Q: The target is a BlaI family transcriptional regulator from the Bacteroidota/Chlorobiota group, and the site lies on its helices. The binder is an 82-residue minibinder.

Target: MRNPLTPLGGTEMEVLRHVWALGRATVREVHDRIQSDRRLAYTTVMTVMKNLAEKDYLAYERDGQTYVYTAKRRPEDVRGSVLSGILDKVFGGDPASLVQTLVDADLSDADRQRLRAIVDGFDAPEASGAPDPSDDA

Starting binder: SPLPPGEMSPEELEAFLAKMEAIIALALETSSAEEAFEILNQLEFILDTLMAQTTSEKGKEILEKGYRMLEAAREIVRARAQ

Modelled complex:
């Protein structure tokens, strides 16, 4: 039996990104990198890395007196798992219920226009579907 | 010459952004503010991992559109929470 990857919290995702960047990482090395962004206790980083190993995202081995962690999962595999979780949240449940929820949604005309602008603005601000940006002056 | 292993092409990145855009639009219509922020944070994590693996200038430009999309979505959610 194969289980899907266990969901990750925000701090776990942050730590995992640092392990990927380092390749082979000690708790101290990950802690040092995180401290450049924000304060987080050393023991919190240690606990998170142990939890990630328990969740099958990291492996570790002893190198003398120190544990060295490596990622068991590639970024692309974790992205797939995270994306699947998002899709389950957004499209989960009965498809008929999803359709009814969208019909029942009470959006103002302004909100509908803002959503449309996000969707339309994805390709380019001035020319939706434009073939070549160099044609714009 | 081919891209480094694991790097998505600009075409693949455009396809991902189109999917992300649809996810955001639906989340804004159907999710609570708290759940919408959580989804946006998870999408940002995905963009961060893609950016770290992207060397092409075109790929980076495409991903920057994704970050702008997330910023706009957060503003909408924030305004609704007022």
């Amino acid at each position: 039996m194969r289980n899907p990857l266990t969901p990750l919290g925000g701090t776990e995702m942050e730590v995992l990104r640092h392990v990927w960047a380092l390749g082979r990482a000690t708790v101290r090395e990950v802690h040092d990198r995180i401290q450049s962004d924000r304060r987080l206790a050393y023991t919190t980083v240690m606990t998170v890395m142990k939890n990630l190993a328990e969740k099958d995202y990291l492996a570790y081995e002893r190198d003398g007196q120190t544990y060295v962690y490596t990622a068991k999962r590639r970024p692309e595999d974790v992205r797939g798992s995270v994306l699947s979780g998002i899709l389950d949240k957004v499209f989960g449940g009965d498809p008929a219920s999803l359709v009814q929820t969208l019909v029942d949604a009470d959006l103002s005309d302004a909100d509908r226009q803002r959503l449309r602008a996000i969707v339309d603005g994805f390709d380019a601000p001035e020319a939706s579907g434009a073939p070549d940006p160099s044609d714009d002056a | 010459s081919p891209l480094p292993p694991g790097e998505m092409s600009p075409e693949e990145l455009e396809a991902f952004l189109a999917k992300m855009e649809a996810i955001i639009a639906l989340a804004l219509e159907t999710s609570s503010a708290e759940e919408a922020f959580e989804i946006l944070n998870q999408l940002e994590f995905i963009l961060d991992t893609l950016m770290a693996q992207t060397t092409s200038e075109k790929g980076k430009e495409i991903l920057e559109k994704g970050y702008r999309m997330l910023e706009a979505a957060r503003e909408i959610v924030r305004a609704r929470a007022q």

How is each step judged?

A: Against the parent, meaning the best design so far. All structures and outcomes here are computed, and none is measured.

Q: What does Ala72Glu do in the binder's helix 3?

A: It gives a poorer predicted binder. Ala72 rests against the target's Ile118, and with glutamate the binder has no reliable placement. A charge probably suits that nonpolar neighbour badly.

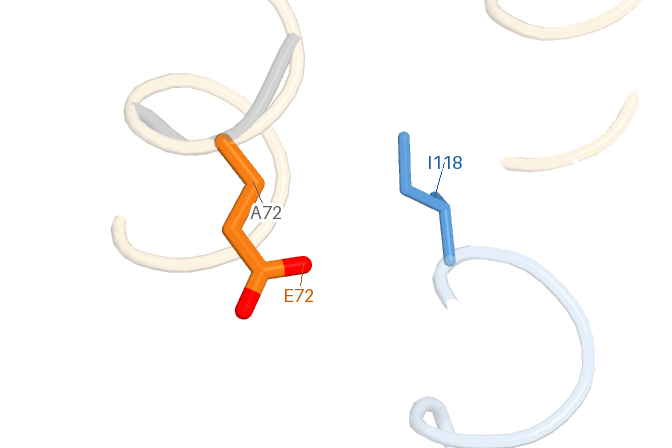
Ala72Glu overlaid on the parent's pose, with the old side chain gray, the new one orange and target Ile118 blue. Dashes in these pictures mark polar contacts in a single prediction; the text follows the consensus of the predictions, so the two can differ.

Q: And Glu21Asp + Leu43Val + Lys65Ala, one in each helix?

A: A large predicted loss. In the parent, Glu21 meets target Val119, Leu43 meets target Ile86, and Lys65 grazes target Phe122 and Asp123. Shortening all three leaves the docking uncertain, and no single mutation can be blamed.

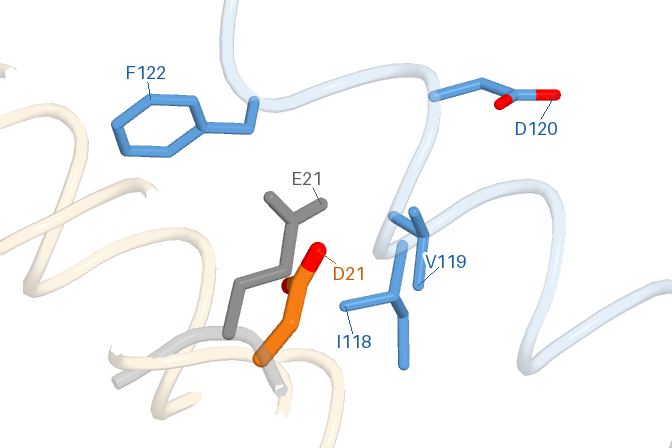
Glu21Asp on the parent's pose, near target Ile118, Val119, Asp120 and Phe122.

Q: What about Leu50Tyr in helix 2?

A: The modelled interaction gets much stronger, and this becomes the parent. Both side chains lie against target Arg79, but an aromatic ring may suit arginine's flat, charged end better. The binder also shifts, so its Gln42 gains a hydrogen bond to target Lys89, while some packing on target Leu102, Leu107 and Arg114 goes.

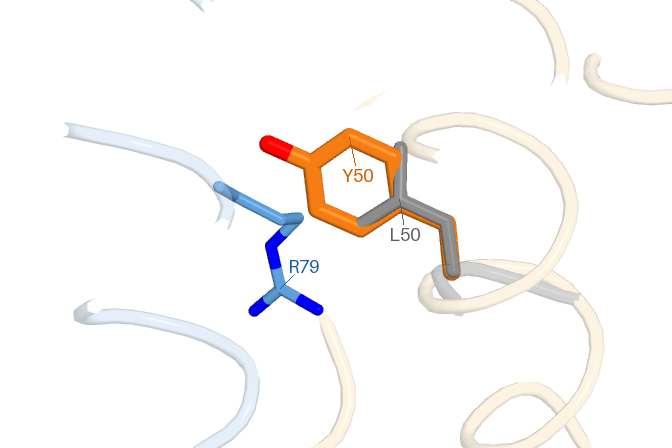
Leu50Tyr beside target Arg79, with the old binder overlaid on the new pose.

Q: How does Ile24Val + Gln53Glu fare?

A: It is a better predicted binder, and both mutations carry forward. In helix 2, Gln53's hydrogen bond to target Arg79 becomes a salt bridge, while position 24 in helix 1 has no lasting contact either way. Charge pairing is the likelier cause, though it isn't isolated, and a shift also brings binder Ile76 onto target Phe122.

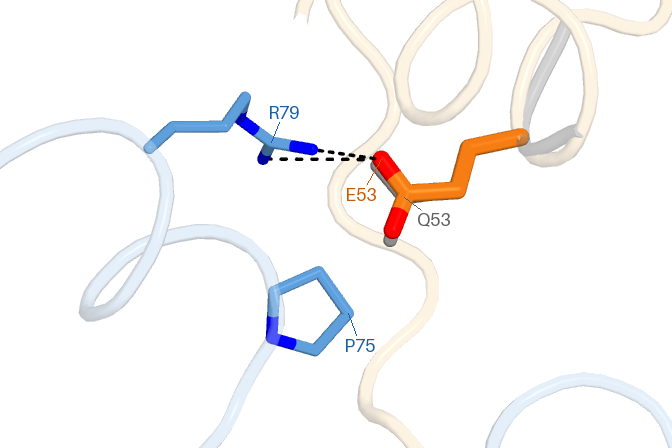
Gln53Glu in the new pose, with target Pro75 and Arg79.

Q: What comes of Tyr50Ala?

A: The modelled interaction gets much weaker. Without the ring against target Arg79, no dependable pose emerges. Alongside the leucine result, this suggests that the arginine favors a broad side chain to lean on.

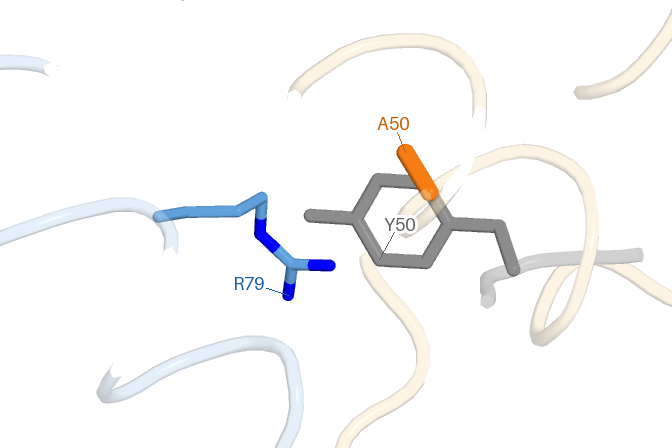
Tyr50Ala beside target Arg79.

Q: And Phe45Ile, also in helix 2?

A: A far poorer predicted binder. Phe45 spans the target's Met13, Arg17, Trp20, Val78 and Val82, whereas isoleucine reaches only Leu8 and Met13. The binder moves, and its Asp48 loses a salt bridge to target Arg17. The smaller, branched side chain seems unable to fill this largely hydrophobic patch.

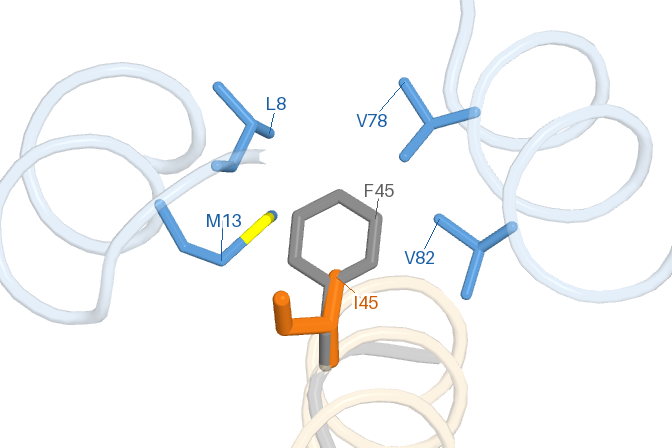
Phe45Ile in the new pose, with target Leu8, Met13, Val78 and Val82.

Q: What does Gln42Tyr + Asp48Gln do on that helix?

A: It brings a large predicted loss. Tyr42 keeps target Val82 and Ile86 and adds Pro4 and Pro7, but only presses against Lys89, where glutamine made a hydrogen bond. Position 48 trades its salt bridge with target Arg17 for contact with Met13. Binder Ile23 and Ile39 lose packing too, so the bulky ring may be pushing the binder out of place.

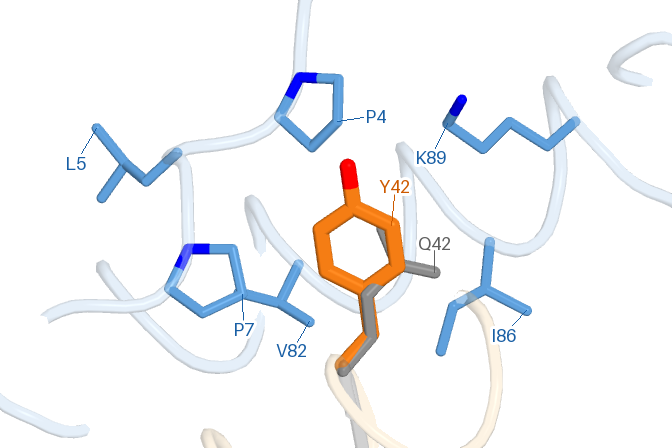
Gln42Tyr in the new pose, with target Pro4, Pro7, Val82, Ile86 and Lys89.

Q: How about Leu26Val + Gln42Lys?

A: Predicted binding is about level, so the parent stays. In helix 1, position 26 keeps target Phe91 and swaps Leu102 for Val90. Lys42 loses the hydrogen bond to target Lys89 but still lies along Val82 and Ile86 and reaches Met13, which may compensate.

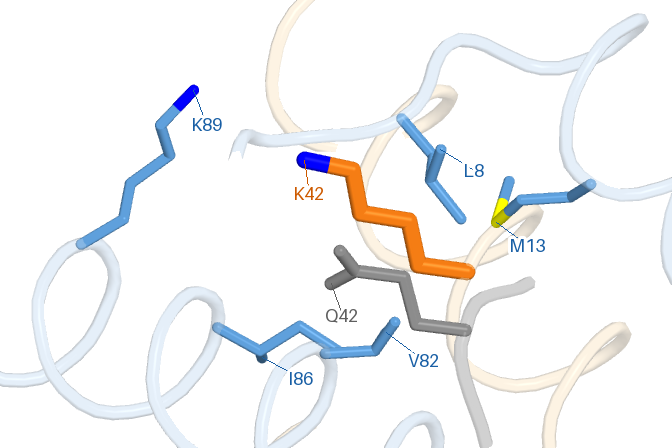
Gln42Lys among target Met13, Val82, Ile86 and Lys89.

Q: And Leu28Ala + Thr30Ser + Ile46Leu?

A: The modelled interaction is much weaker, with no trustworthy docking. In helix 1, Leu28 and Thr30 only brush target Ile118 and Val90, respectively. Ile46 in helix 2 nestles against target Arg79, Val82 and Leu83, so its altered shape is the main suspect, though the other mutations may contribute.

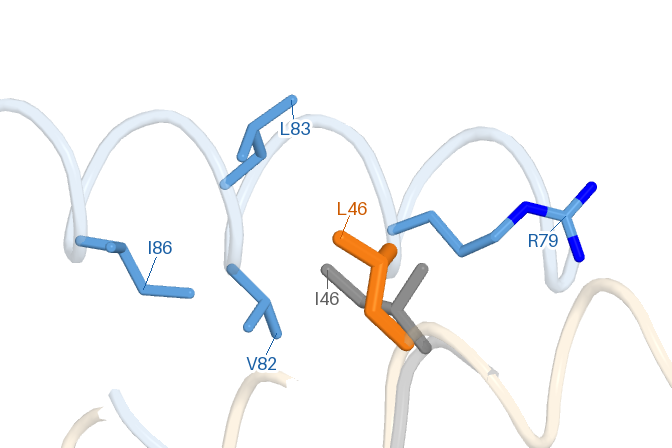
Ile46Leu on the parent's pose, with target Arg79, Val82, Leu83 and Ile86.

Q: What happens with Ala25Lys + Gln42Met?

A: A large predicted loss. Ala25 in helix 1 skims target Leu115, Ile118 and Val119, while lysine finds no steady partner. Met42 packs along target Val82, Gly85, Ile86 and Lys89 without the hydrogen bond. Lys42 also lacks that bond at no evident cost, so these contacts don't fully explain the drop.

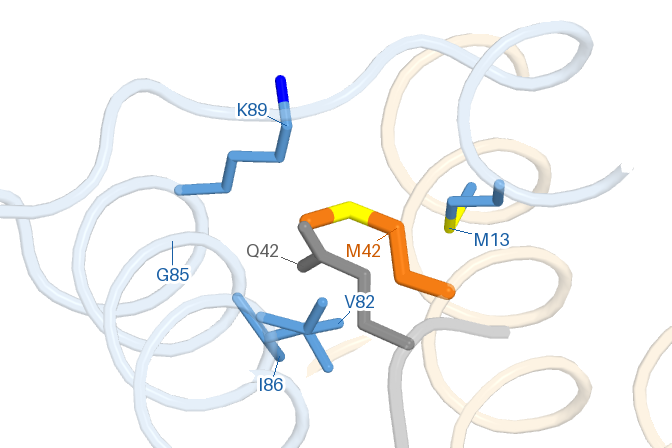
Gln42Met among target Met13, Val82, Gly85, Ile86 and Lys89.

Q: What about Glu29Gln + Ile46Glu + Met69Trp?

A: This is a far poorer predicted binder, whose position can't be pinned down. It removes the charge behind helix 1's salt bridge from Glu29 to target Arg114, and puts a carboxylate where Ile46 meets the target's nonpolar Val82 and Leu83. Either could hurt, as could extra bulk at position 69 in helix 3, where methionine has no consistent target contact.

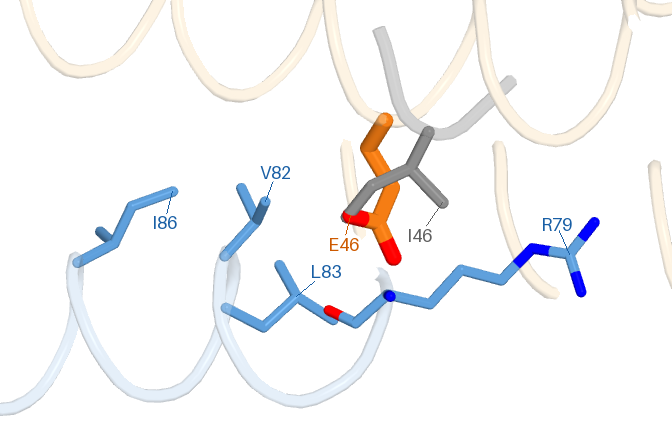
Ile46Glu with target Arg79, Val82, Leu83 and Ile86.

Q: And Ala73Val in helix 3?

A: The modelled interaction hardly changes, and the parent is kept. Ala73's faint touch on target Phe122 goes, as does binder Ile76's packing there, suggesting that this edge contributes little.

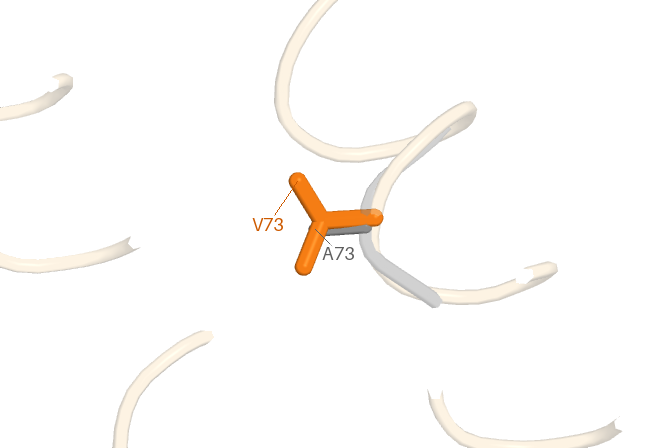
Ala73Val in the new pose, with no target residue near enough to draw.

Q: How does Ile23Val + Phe45Trp + Ala73Val do?

A: It gives a large predicted loss. In helix 1, Ile23's packing on target Leu87 fades to a light touch. Trp45 keeps most of phenylalanine's partners but exchanges target Arg17 for Arg79 as the binder shifts. Val73 makes no stable contact and is neutral alone, which points to the other mutations without separating them.

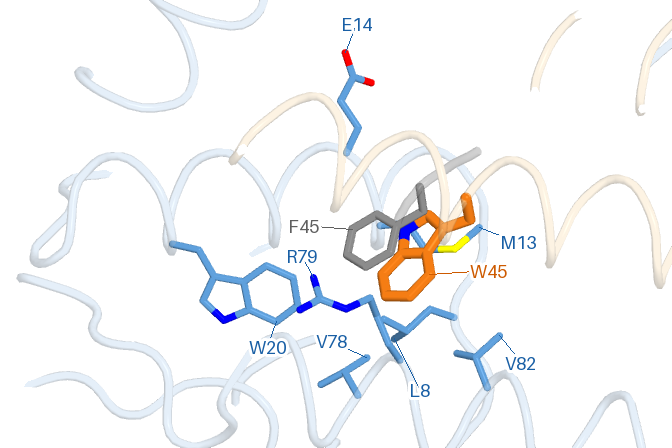
Phe45Trp among target Met13, Trp20, Val78, Arg79 and Val82.

Q: What does Leu43Ile do in helix 2?

A: There is no clear predicted gain or loss, so it isn't kept. Contact with target Ile86 thins, while a shift brings binder Met20 onto target Leu83, perhaps offsetting that.

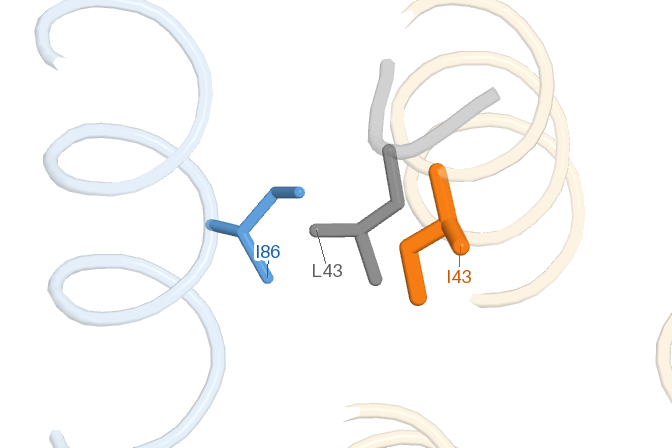
Leu43Ile beside target Ile86.

Q: And Pro4Ala + Leu26Arg + Asp48Gln?

A: The modelled interaction gets stronger, and all three enter the parent. Position 4, in a loop, has no steady target contact before or after. Arg26 keeps target Phe91 and exchanges Leu102 for Val90, plausibly using its long aliphatic stem. Gln48 stays against target Arg17, with a hydrogen bond replacing the salt bridge. The contacts don't reveal which mutation helps, but Gln48's presence here makes Tyr42 the likelier cause of the earlier loss.

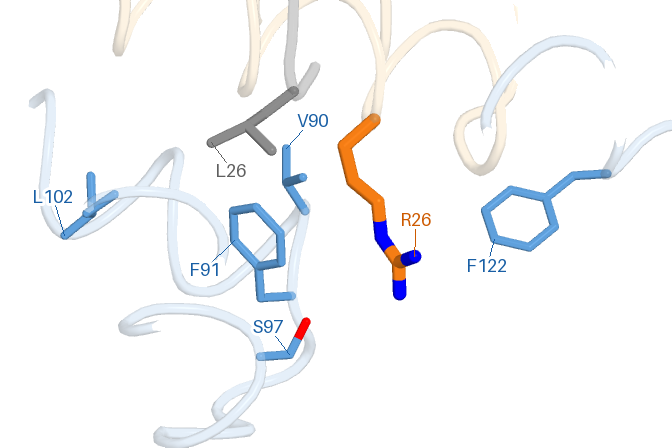
Leu26Arg with target Val90, Phe91, Ser97, Leu102 and Phe122.

Q: How about Lys19Ala + Arg26Ser in helix 1?

A: It is about as good a predicted binder, and the parent stands. Lys19 lies on target Leu102 and Ala105, whereas alanine just grazes Leu102. Ser26 retains target Phe91 but not Val90. Neither long side chain appears essential.

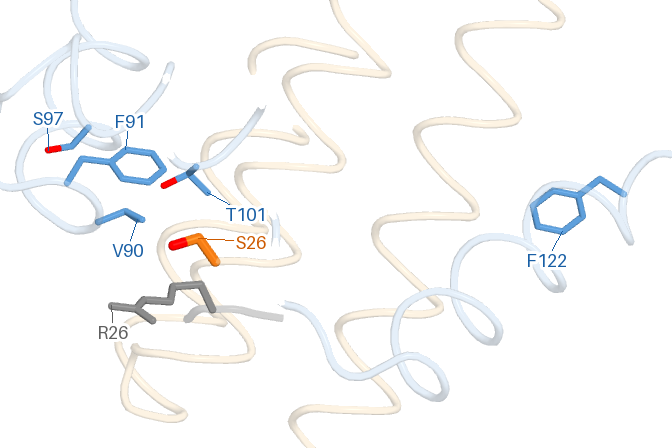
Arg26Ser with target Val90, Phe91, Ser97, Thr101 and Phe122.

Q: What comes of Ile46Phe?

A: A large predicted loss. Isoleucine's fit against target Arg79, Val82 and Leu83 gives way to a complex with no well-defined arrangement. The ring is probably too bulky, so hydrophobicity alone seems insufficient here.

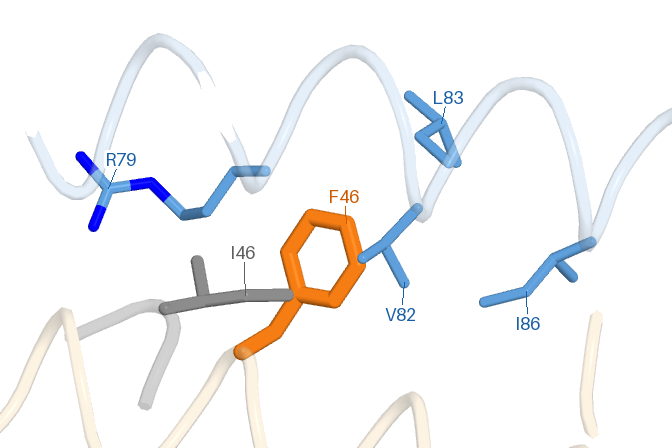
Ile46Phe with target Arg79, Val82, Leu83 and Ile86.

Q: Which design comes out best overall?

A: The one carrying Pro4Ala + Ile24Val + Leu26Arg + Asp48Gln + Leu50Tyr + Gln53Glu. It is a far better predicted binder than the start, and its interface is modelled with confidence.

Final binder: SPLAPGEMSPEELEAFLAKMEAIVARALETSSAEEAFEILNQLEFILQTYMAETTSEKGKEILEKGYRMLEAAREIVRARAQ

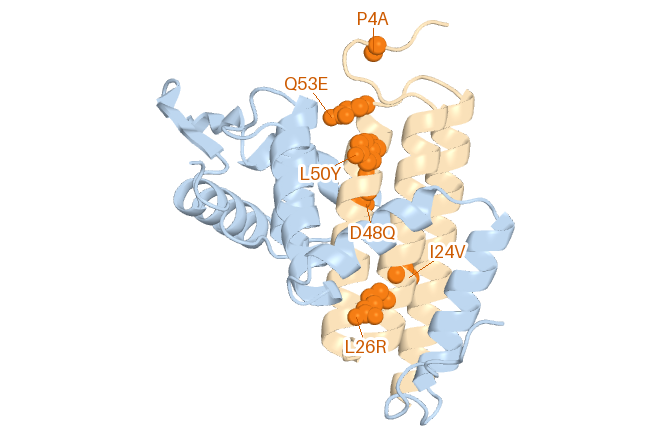
The final complex, with the target pale blue, the binder pale orange and side chains that differ from the start as orange spheres.

Q: So what does this target want from a binder?

A: The predictions favor an interface carried by helix 2. That means phenylalanine at 45 for the patch around target Met13, Trp20 and Val82, and isoleucine at 46 against target Val82 and Leu83. Target Arg79 is best surrounded, with an aromatic Tyr50, a hydrogen bond from Thr49 and probably an acid at 53. Glutamines at binder positions 42 and 48 offer hydrogen bonds to target Lys89 and Arg17, while Ile23 covers target Leu87.

Binder positions 19, 26, 43 and 73 accept some variation. The predictions argue against shrinking Tyr50 or Phe45, putting a ring at 46 or placing glutamate at 72. Leucine or glutamate at 46, tryptophan at 45 and tyrosine or methionine at 42 also look risky, though each appears only alongside other mutations.